How Substitutions in a Nanobody Affect Its Predicted Binding to a Tail Fiber Assembly Protein

Target, a tail fiber assembly protein from Herbaspirillum: MQTFAIIEKDMVVNIVLSDDTEQLARGLAQGQRAEGLPTDSSVAIGDRYAKGKFISCDRSPAPLALDMEQVLARNKVTYTGLMTIAGMAIEPLKDAAELGQATAEELSALAAWRQYRIDLSRVNLSADPVEWPAEPSATP
Starting binder, a nanobody: QVQLVESGGGLVQVGGSLRLSCVVSGSTSRIIETGWYRQAPGKRREMVADITILGSTFYAGSVKGRFTISRDNAKKTSYLQMNNVKPEDTGVYYCRLVGNHEYWGQGTQVTVSS

Computed backbone of the complex, before any changes:
């Protein structure tokens, strides 16, 4: 019995045991290949295989099959939700400031929420995950 | 640290139903998105369902109409209700949580048998 990595598009997609390399080869899907592993190998599903080398990927779990149109659609909906939340936080603070009724804490919160909304407008909506800015109400 | 623990996996007959749960533990930033992903043997991990911060839902075409994602924010739990399961639904199901950082659970196995 020997351990094999099953590789597709430079990625380890499975780890299998076999004692019959011809049977293993017949079982591979198109675009897959098998590479033998030593007994004490730490190669795992999700590692990359490039230029004859396995490259350990700290990103557990296995790689994603992304539908980029759906990713973008979801991210735009999330963005709209976060912008709405920010606007609802800003409006009463803005009113208090305009009427000269804002406390020092309210003025600080207004500035922080405005900065958060600016940061939101600059995110890369085509990423997965998007690097969403931290909300201002998180206190240390 | 943040941990996500999936449960509810197991053996299910074709056409049957299963409910998966994902419980978030530890101190978290605000949850922006919660998702369920699955990986069949020899395949990449694919999105199954996602629920956004205001509750909009997204589904893979292969599960639309059969699976439902939901959440209970008070319990810090998300659910995947799987109805009318098919053999191609077999795989390891992972929950994903996105806030300021991305988190994944360890997975729960679902096996659909005829």
């Amino acid at each position: 019995m020997q351990t094999f990595a099953i590789i597709e598009k430079d990625m380890v997609v499975n780890i299998v045991l076999s004692d019959d390399t011809e049977q293993l080869a017949r079982g591979l899907a198109q675009g897959q290949r098998a590479e033998g592993l030593p007994t004490d190998s730490s190669v795992a599903i999700g590692d990359r295989y490039a230029k004859g080398k396995f490259i350990s990927c700290d990103r557990s779990p296995a790689p994603l099959a992304l539908d980029m149109e759906q990713v973008l659609a979801r991210n735009k909906v999330t963005y709209t939700g976060l912008m709405t939340i920010a606007g609802m936080a800003i409006e009463p603070l803005k009113d208090a400031a305009e009427l000269g009724q804002a406390t020092a804490e309210e003025l600080s919160a207004l500035a922080a929420w405005r900065q958060y909304r600016i940061d939101l407008s600059r995110v890369n909506l085509s990423a997965d995950p998007v690097e969403w800015p931290a909300e201002p109400s998180a206190t240390p | 640290q943040v941990q996500l623990v999936e449960s509810g996996g197991g053996l299910v007959q074709v056409g049957g139903s299963l409910r998966l749960s994902c419980v978030v533990s530890g101190s978290t930033s605000r949850i922006i998105e919660t998702g369920w992903y699955r990986q069949a043997p020899g395949k990449r991990r694919e999105m199954v369902a996602d629920i956004t911060i205001l509750g909009s839902t997204f589904y893979a075409g292969s599960v639309k109409g059969r699976f439902t994602i939901s959440r209970d924010n008070a319990k810090k739990t998300s659910y995947l209700q799987m109805n009318n399961v098919k053999p191609e639904d077999t795989g390891v199901y992972y929950c994903r949580l996105v806030g300021n950082h991305e988190y994944w659970g360890q997975g729960t196995q679902v096996t659909v048998s005829s």
No one has made or tested any of these binders; the structures and the effects on binding are all computed.

The first round begins with the starting nanobody as the incumbent, the best design so far. Two substitutions arrive together in the binder's CDR2 loop, D50I and I53T. D50 forms a salt bridge with the target's helix residue R74, while I53 rests against the target's L82 and I85. Assess whether the D50I, I53T variant is likely to gain or lose affinity for the target.

It is likely to lose affinity, and by a large margin, so the incumbent stays. The model finds no placement it trusts for the variant, so there are no new contacts to read. A plausible reason is that isoleucine cannot answer the positive charge of R74, though the pair does not show how much I53T adds.

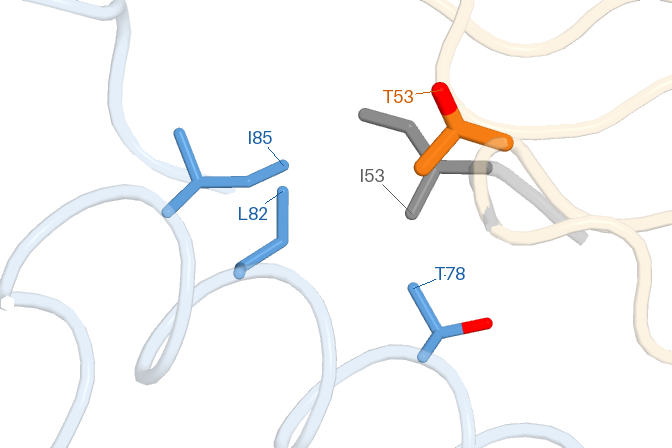
Close-up of I53T laid onto the earlier design's pose, with the old side chain gray, the new one orange and the target's T78, L82 and I85 blue. In every panel, a dashed line is a polar contact in that particular model; the text follows the consensus of the predictions, so the two can differ.

The next round combines R30S in CDR1 with T52S and S56A in CDR2. The binder's R30 makes a salt bridge with E135, in a loop of the target. T52 only grazes the target's R74, V77 and T78, and S56 only grazes V77. Rate R30S, T52S, S56A as a modification to the binder's binding.

Harmful, most likely, and severely so; the incumbent is kept. S30 still hydrogen-bonds to E135, S52 and A56 keep only marginal contacts, and the framework residue R45 loses its contact with the target's P61. Serine carries no charge to pair with E135, which may explain much of the predicted drop, but the three changes are not separated.

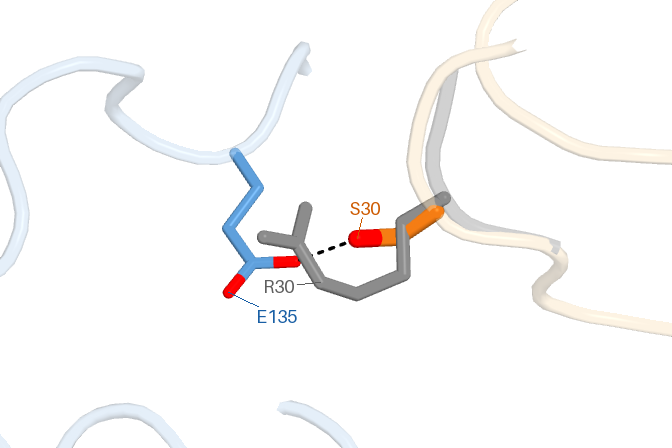
Close-up of R30S, the old binder laid onto the new pose, with the target's E135.

Now take L54F in CDR2 with E102D in CDR3. The binder's L54 sits against G81 on a target helix, and E102 lies against P129 in a target loop. Is the L54F, E102D variant tolerated without loss of affinity?

Yes, it is tolerated, with predicted affinity about unchanged, and the incumbent remains. F54 reaches T78, G81, L82 and I85, and D102 stays against P129. R44 and R45 also pick up contacts, with P63 and A62. Meanwhile I32 and I53 both let go of L82, and Y37 loses its hydrogen bond to R74. The larger aromatic ring may simply trade some contacts for others.

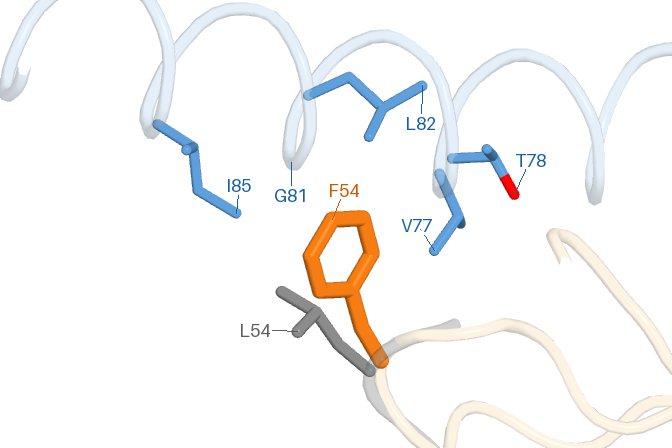
Close-up of L54F, the old binder laid onto the new pose, with the target's V77, T78, G81, L82 and I85.

Two CDR1 substitutions follow, R30D and E33Q. R30 pairs with the target's E135. E33 forms a salt bridge with R74 and a hydrogen bond to T78, both on the target. Is binding to the target diminished in the R30D, E33Q variant?

Yes, it is predicted to be greatly diminished, and the incumbent stands. D30 holds no lasting contact. Q33 remains beside R74 and hydrogen-bonds to N75 and T78, but it is neutral. The likely trouble is charge: one substitution puts a negative group where E135 favors a positive one, and the other gives up the negative partner of R74.

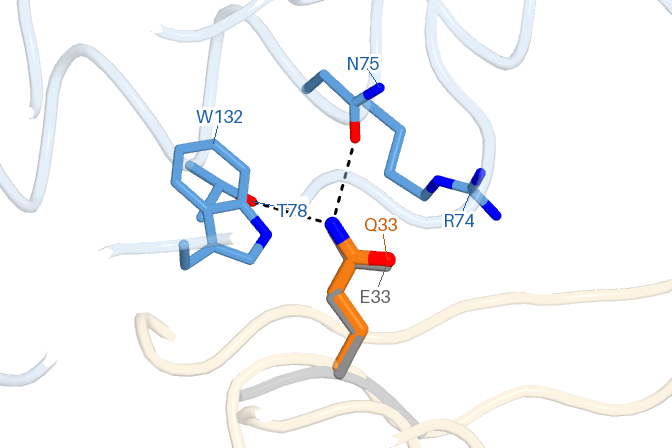
Close-up of E33Q, the old binder laid onto the new pose, with the target's R74, N75, T78 and W132.

The following round has a single substitution, I53V, in CDR2. I53 touches L82 and I85 on the target's helix. Assess whether the I53V variant is likely to gain or lose affinity for the target.

It is likely to gain affinity, so I53V is carried forward in a new incumbent. V53 meets G81 and L82 instead. Elsewhere, R30 now also touches I85 and R44 reaches P63, while R45 gives up P61. Valine is smaller yet still nonpolar, which may suit the space beside G81. Because the substitution stands alone, the predicted gain belongs to it.

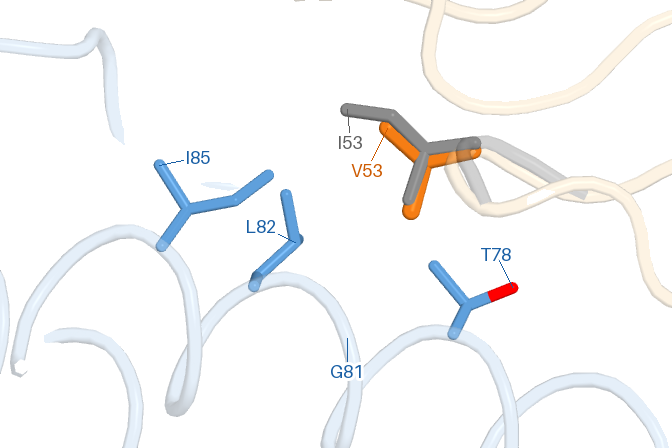
Close-up of I53V, the old binder laid onto the new pose, with the target's T78, G81, L82 and I85.

Against this incumbent come R30H in CDR1 and D50Y and S56Q in CDR2. R30 contacts the target's I85 and E135 and pairs with the latter's charge; D50 pairs with R74; S56 brushes V77. Rate R30H, D50Y, S56Q as a modification to the binder's binding.

Harmful, most likely, with a large predicted loss, and the incumbent is unchanged. The model cannot settle where this variant sits, so its contacts are unknown. Tyrosine lacks the negative charge that D50 offers R74, a probable contributor, though any of the three could matter.

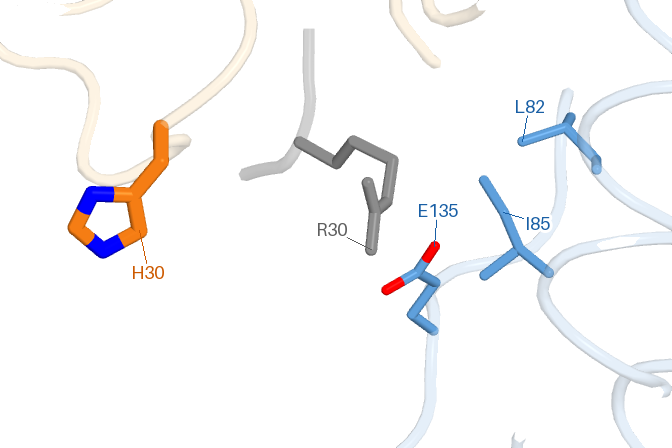
Close-up of R30H laid onto the earlier design's pose, with the target's L82, I85 and E135.

Next, S29G in CDR1 is joined by E102L in CDR3. The binder's S29 has no lasting contact with the target, and E102 lies against P129. Is the S29G, E102L variant tolerated without loss of affinity?

Yes, and predicted affinity even improves; both substitutions enter the new incumbent. G29 still touches nothing steadily, and L102 keeps the contact with P129. Leucine probably suits proline better than a charged glutamate does, but S29G is not tested apart, so the gain belongs to the pair.

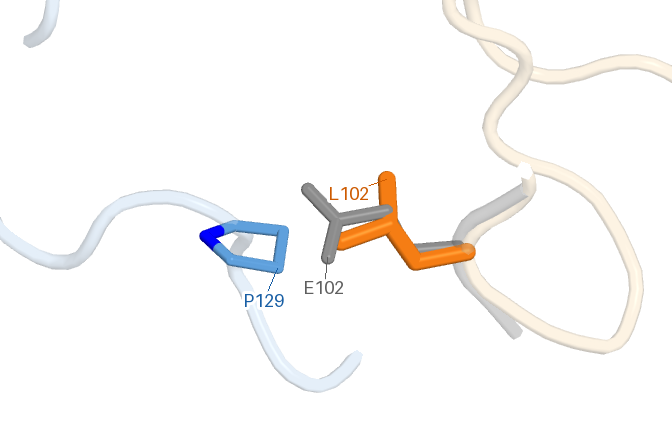
Close-up of E102L, the old binder laid onto the new pose, with the target's P129.

Three substitutions then come at once: T52V in CDR2, and G99T and N100S in CDR3. In the incumbent, T52 grazes the target's R74, V77 and T78, while G99 and N100 have no steady contact. Is binding to the target diminished in the T52V, G99T, N100S variant?

No; it is predicted to be enhanced, and all three are carried forward. V52 now sits firmly against R74, T99 brushes W132, and S100 rests on A134, although F58 lets go of A73. The added contacts on both loops offer a reasonable explanation, without showing which substitution matters most.

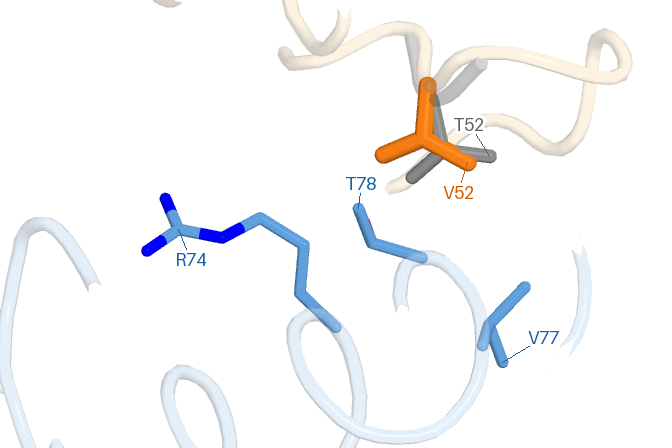
Close-up of T52V, the old binder laid onto the new pose, with the target's R74, V77 and T78.

With that incumbent in place, consider V53I in CDR2, which restores the starting residue, and V98I in CDR3. V53 contacts the target's G81 and L82; V98 grazes W132. Assess whether the V53I, V98I variant is likely to gain or lose affinity for the target.

It is likely to lose affinity, so the incumbent holds. I53 touches G81 and I85 but no longer L82, and I98 only skims P129 and W132. The extra bulk at 53 may fit less well, in line with the earlier single substitution, but V98I could share the blame.

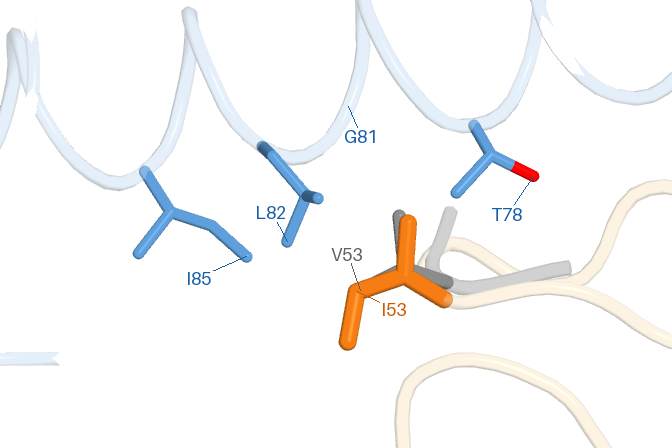
Close-up of V53I, with the target's T78, G81, L82 and I85.

A wider change brings E33G in CDR1, F58G in CDR2 and L102M in CDR3. E33 pairs with the target's R74 and hydrogen-bonds to T78, F58 lies against R74 and V77, and L102 covers P129. Rate E33G, F58G, L102M as a modification to the binder's binding.

Harmful, most likely, and the incumbent remains. G33 has no lasting contact, G58 merely grazes R74, and M102 still meets P129. The binder shifts: Y37 and R44 move onto L66, Y37 also reaches V71, but Y37 loses its hydrogen bond to R74 and V52 its contact there. Glycine has no side chain to replace either the charge or the aromatic ring, a likely source of the loss.

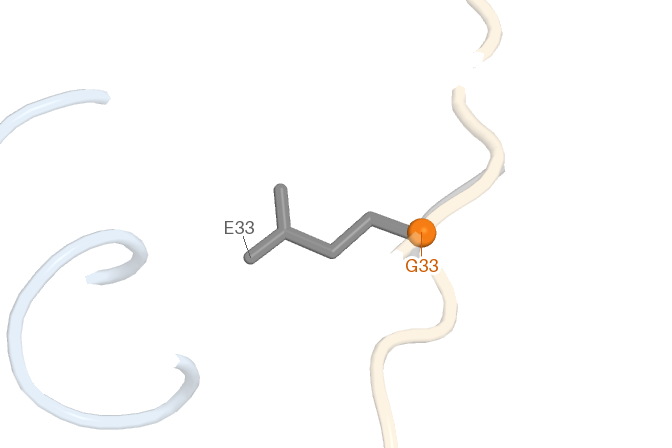
Close-up of E33G, the old binder laid onto the new pose, with no target residue close enough to be drawn.

Three CDR2 substitutions come next: V53I, L54F and S56V. V53 touches G81 and L82, L54 touches G81 and I85, and S56 grazes V77, all on the target's helix. Is the V53I, L54F, S56V variant tolerated without loss of affinity?

No, affinity is predicted to be lost, and the incumbent is retained. Yet I53 contacts G81, L82 and I85, F54 keeps both its neighbors, and V56 settles onto V77. F58 and V98 gain contacts too, with A73 and P129, while E33 loses its hydrogen bond to T78. More nonpolar contact does not bring a better prediction here, and the contacts alone do not fully say why.

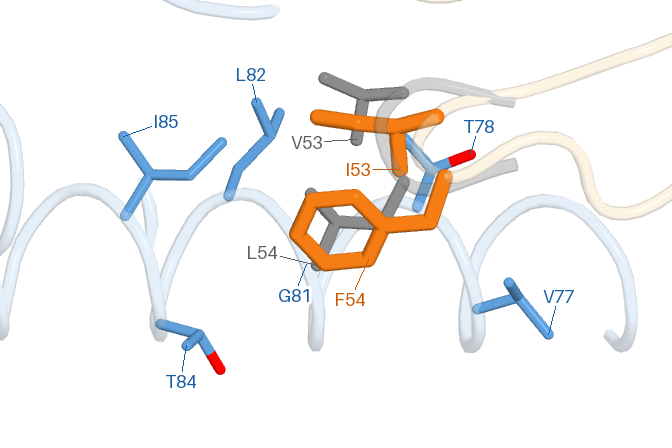
Close-up of V53I and L54F, with the target's V77, T78, G81, L82, T84 and I85.

Another trio pairs R30P in CDR1 with F58G and Y59R at the end of CDR2. R30 contacts the target's I85 and pairs with E135, F58 covers R74 and V77, and Y59 hydrogen-bonds to Q70 through its own backbone. Is binding to the target diminished in the R30P, F58G, Y59R variant?

Yes, greatly diminished by prediction, and the incumbent stays. No trustworthy placement emerges, so the new contacts cannot be described. Losing both the charge at 30 and the aromatic ring at 58 probably hurts, but the round does not divide the blame.

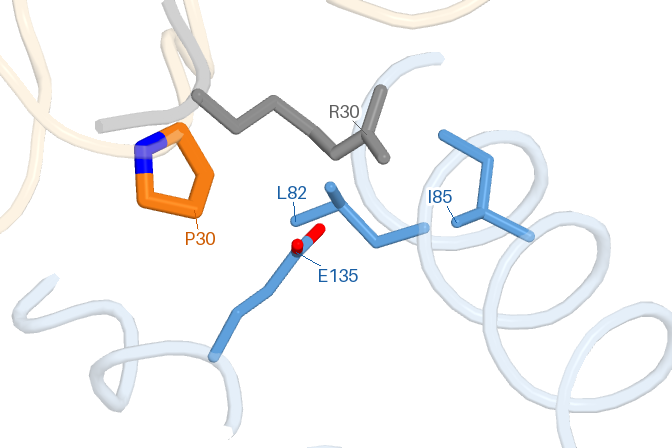
Close-up of R30P laid onto the earlier design's pose, with the target's L82, I85 and E135.

The next set is T28V and T34M in CDR1 with S56A in CDR2. Neither threonine has a steady contact with the target, and S56 only grazes V77. Assess whether the T28V, T34M, S56A variant is likely to gain or lose affinity for the target.

Likely neither; predicted affinity about holds, and the incumbent is not replaced. V28 and M34 still touch nothing steadily, and A56 still skims V77. V53 gains T78 while E33 loses its hydrogen bond there. Substitutions at positions with so little contact may have little to disturb.

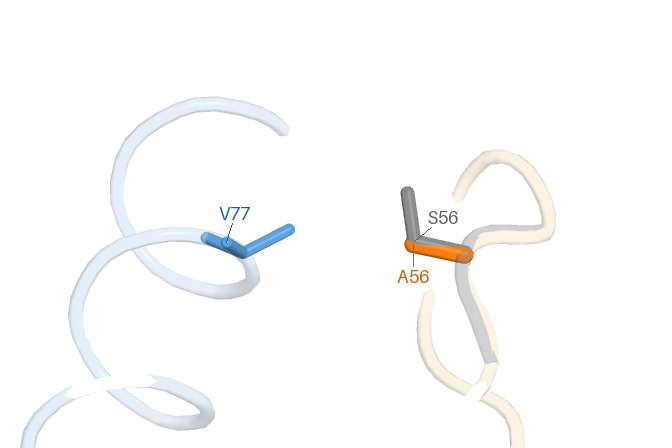
Close-up of S56A, the old binder laid onto the new pose, with the target's V77.

Three charged residues change together in R30N, E33Q and R96L, the last in CDR3. R30 pairs with the target's E135, E33 with R74, and R96 with D128, although R96 also lies near the positive R74. Rate R30N, E33Q, R96L as a modification to the binder's binding.

Harmful, most likely, by a large margin; the incumbent survives. N30 still touches and hydrogen-bonds to E135, Q33 only rests against R74, and L96 turns to P129. The binder shifts, giving Y37 a hydrogen bond to D128 and V52 and V53 contact with T78, while Y59 loses its bond to Q70. Giving up three salt bridges at once is the likeliest cause.

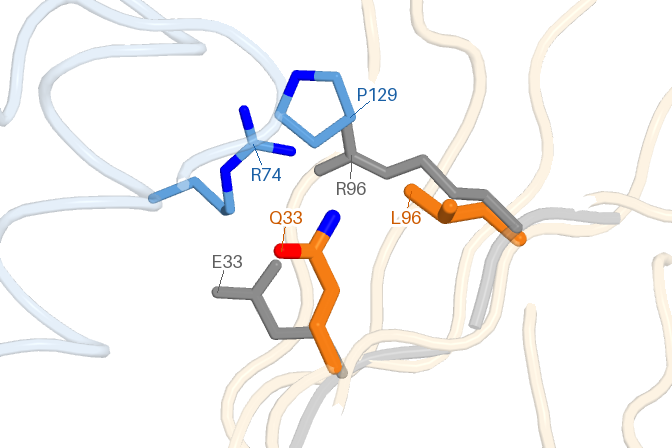
Close-up of E33Q and R96L, the old binder laid onto the new pose, with the target's R74 and P129.

Now I32P in CDR1 meets V53T and Y59D in CDR2. I32 nestles against the target's L82 and W132, V53 against G81 and L82, and Y59 offers its backbone hydrogen bond to Q70. Is the I32P, V53T, Y59D variant tolerated without loss of affinity?

No, affinity is predicted to be lost, and the incumbent continues. P32 keeps both contacts and D59 keeps the backbone bond, but T53 holds only L82. The binder shifts; V52, F58 and V98 gain T78, A73 and P129, while E33 loses its hydrogen bond to T78. Threonine's polarity may suit this nonpolar patch poorly, though the contacts leave much of the result unexplained.

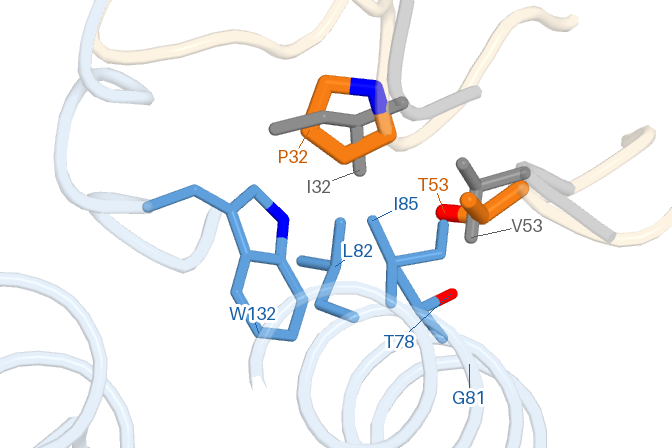
Close-up of I32P and V53T, with the target's T78, G81, L82, I85 and W132.

A related round holds R30P and I32R in CDR1 and V53A in CDR2. R30 contacts I85 and pairs with E135, I32 sits against L82 and W132, and V53 meets G81 and L82, all on the target. Is binding to the target diminished in the R30P, I32R, V53A variant?

Yes, it is predicted to be strongly diminished, so the incumbent is untouched. The model gives no dependable pose to inspect. The charge is removed from 30 and a new one is placed at 32, among nonpolar neighbors, which is a likely problem; the part played by V53A stays unknown.

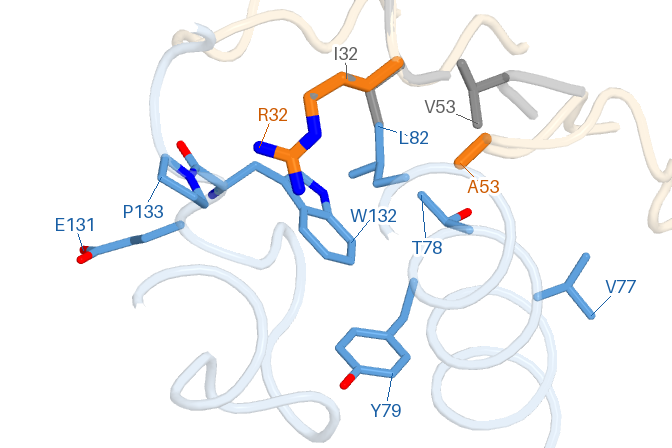
Close-up of I32R and V53A laid onto the earlier design's pose, with the target's V77, T78, Y79, L82, E131, W132 and P133.

Last comes a lone substitution, L54P, in CDR2. The binder's L54 lies against the target's G81 and I85. Assess whether the L54P variant is likely to gain or lose affinity for the target.

It is likely to lose affinity, and the incumbent is kept. P54 only grazes G81 and no longer reaches I85, and E33 loses its hydrogen bond to T78. Proline is probably too small to cover what leucine covers. Here the predicted loss belongs to one substitution.

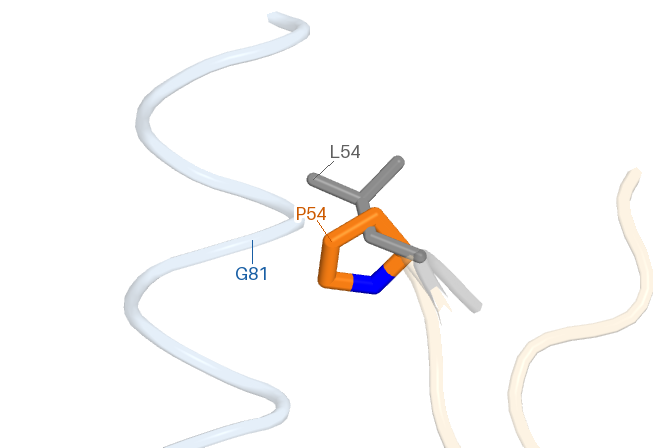
Close-up of L54P, the old binder laid onto the new pose, with the target's G81.

The best design overall is therefore the incumbent from the T52V, G99T, N100S round. It carries S29G, T52V, I53V, G99T, N100S and E102L, and is predicted to bind far better than the starting nanobody.

Final binder: QVQLVESGGGLVQVGGSLRLSCVVSGSTGRIIETGWYRQAPGKRREMVADIVVLGSTFYAGSVKGRFTISRDNAKKTSYLQMNNVKPEDTGVYYCRLVTSHLYWGQGTQVTVSS

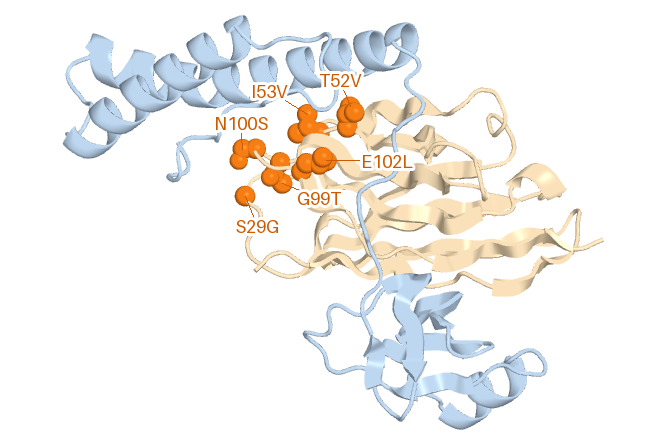
The whole final complex, with the target pale blue, the binder pale orange and the side chains that differ from the start shown as orange spheres.

What does this target want from a binder? The predictions favor charges that match its own. Keep a positive side chain at 30 for E135 and at 96 for D128, and negative ones at 33 and 50 for R74. Every variant that alters any of these is predicted to lose, although always in combination with other substitutions.

Between those charges, the target's helix around G81, L82 and I85 favors compact nonpolar side chains. Valine at 53 beats isoleucine when tested alone, and leucine at 54 beats proline. Phenylalanine at 54 is tolerated once but also appears in a losing set, so added bulk is no reliable gain. Isoleucine at 32 and the aromatic ring at 58 are also worth keeping, with less certainty, since their replacements are never isolated.

Valine at 52, serine at 100 and leucine at 102 belong to the winning combinations, the last being a nonpolar match for P129. Positions 28 and 34, which barely meet the target, seem freer to vary. The main things to avoid are lost or reversed charges, glycine in place of a contacting side chain, and polar or charged groups on the nonpolar patch.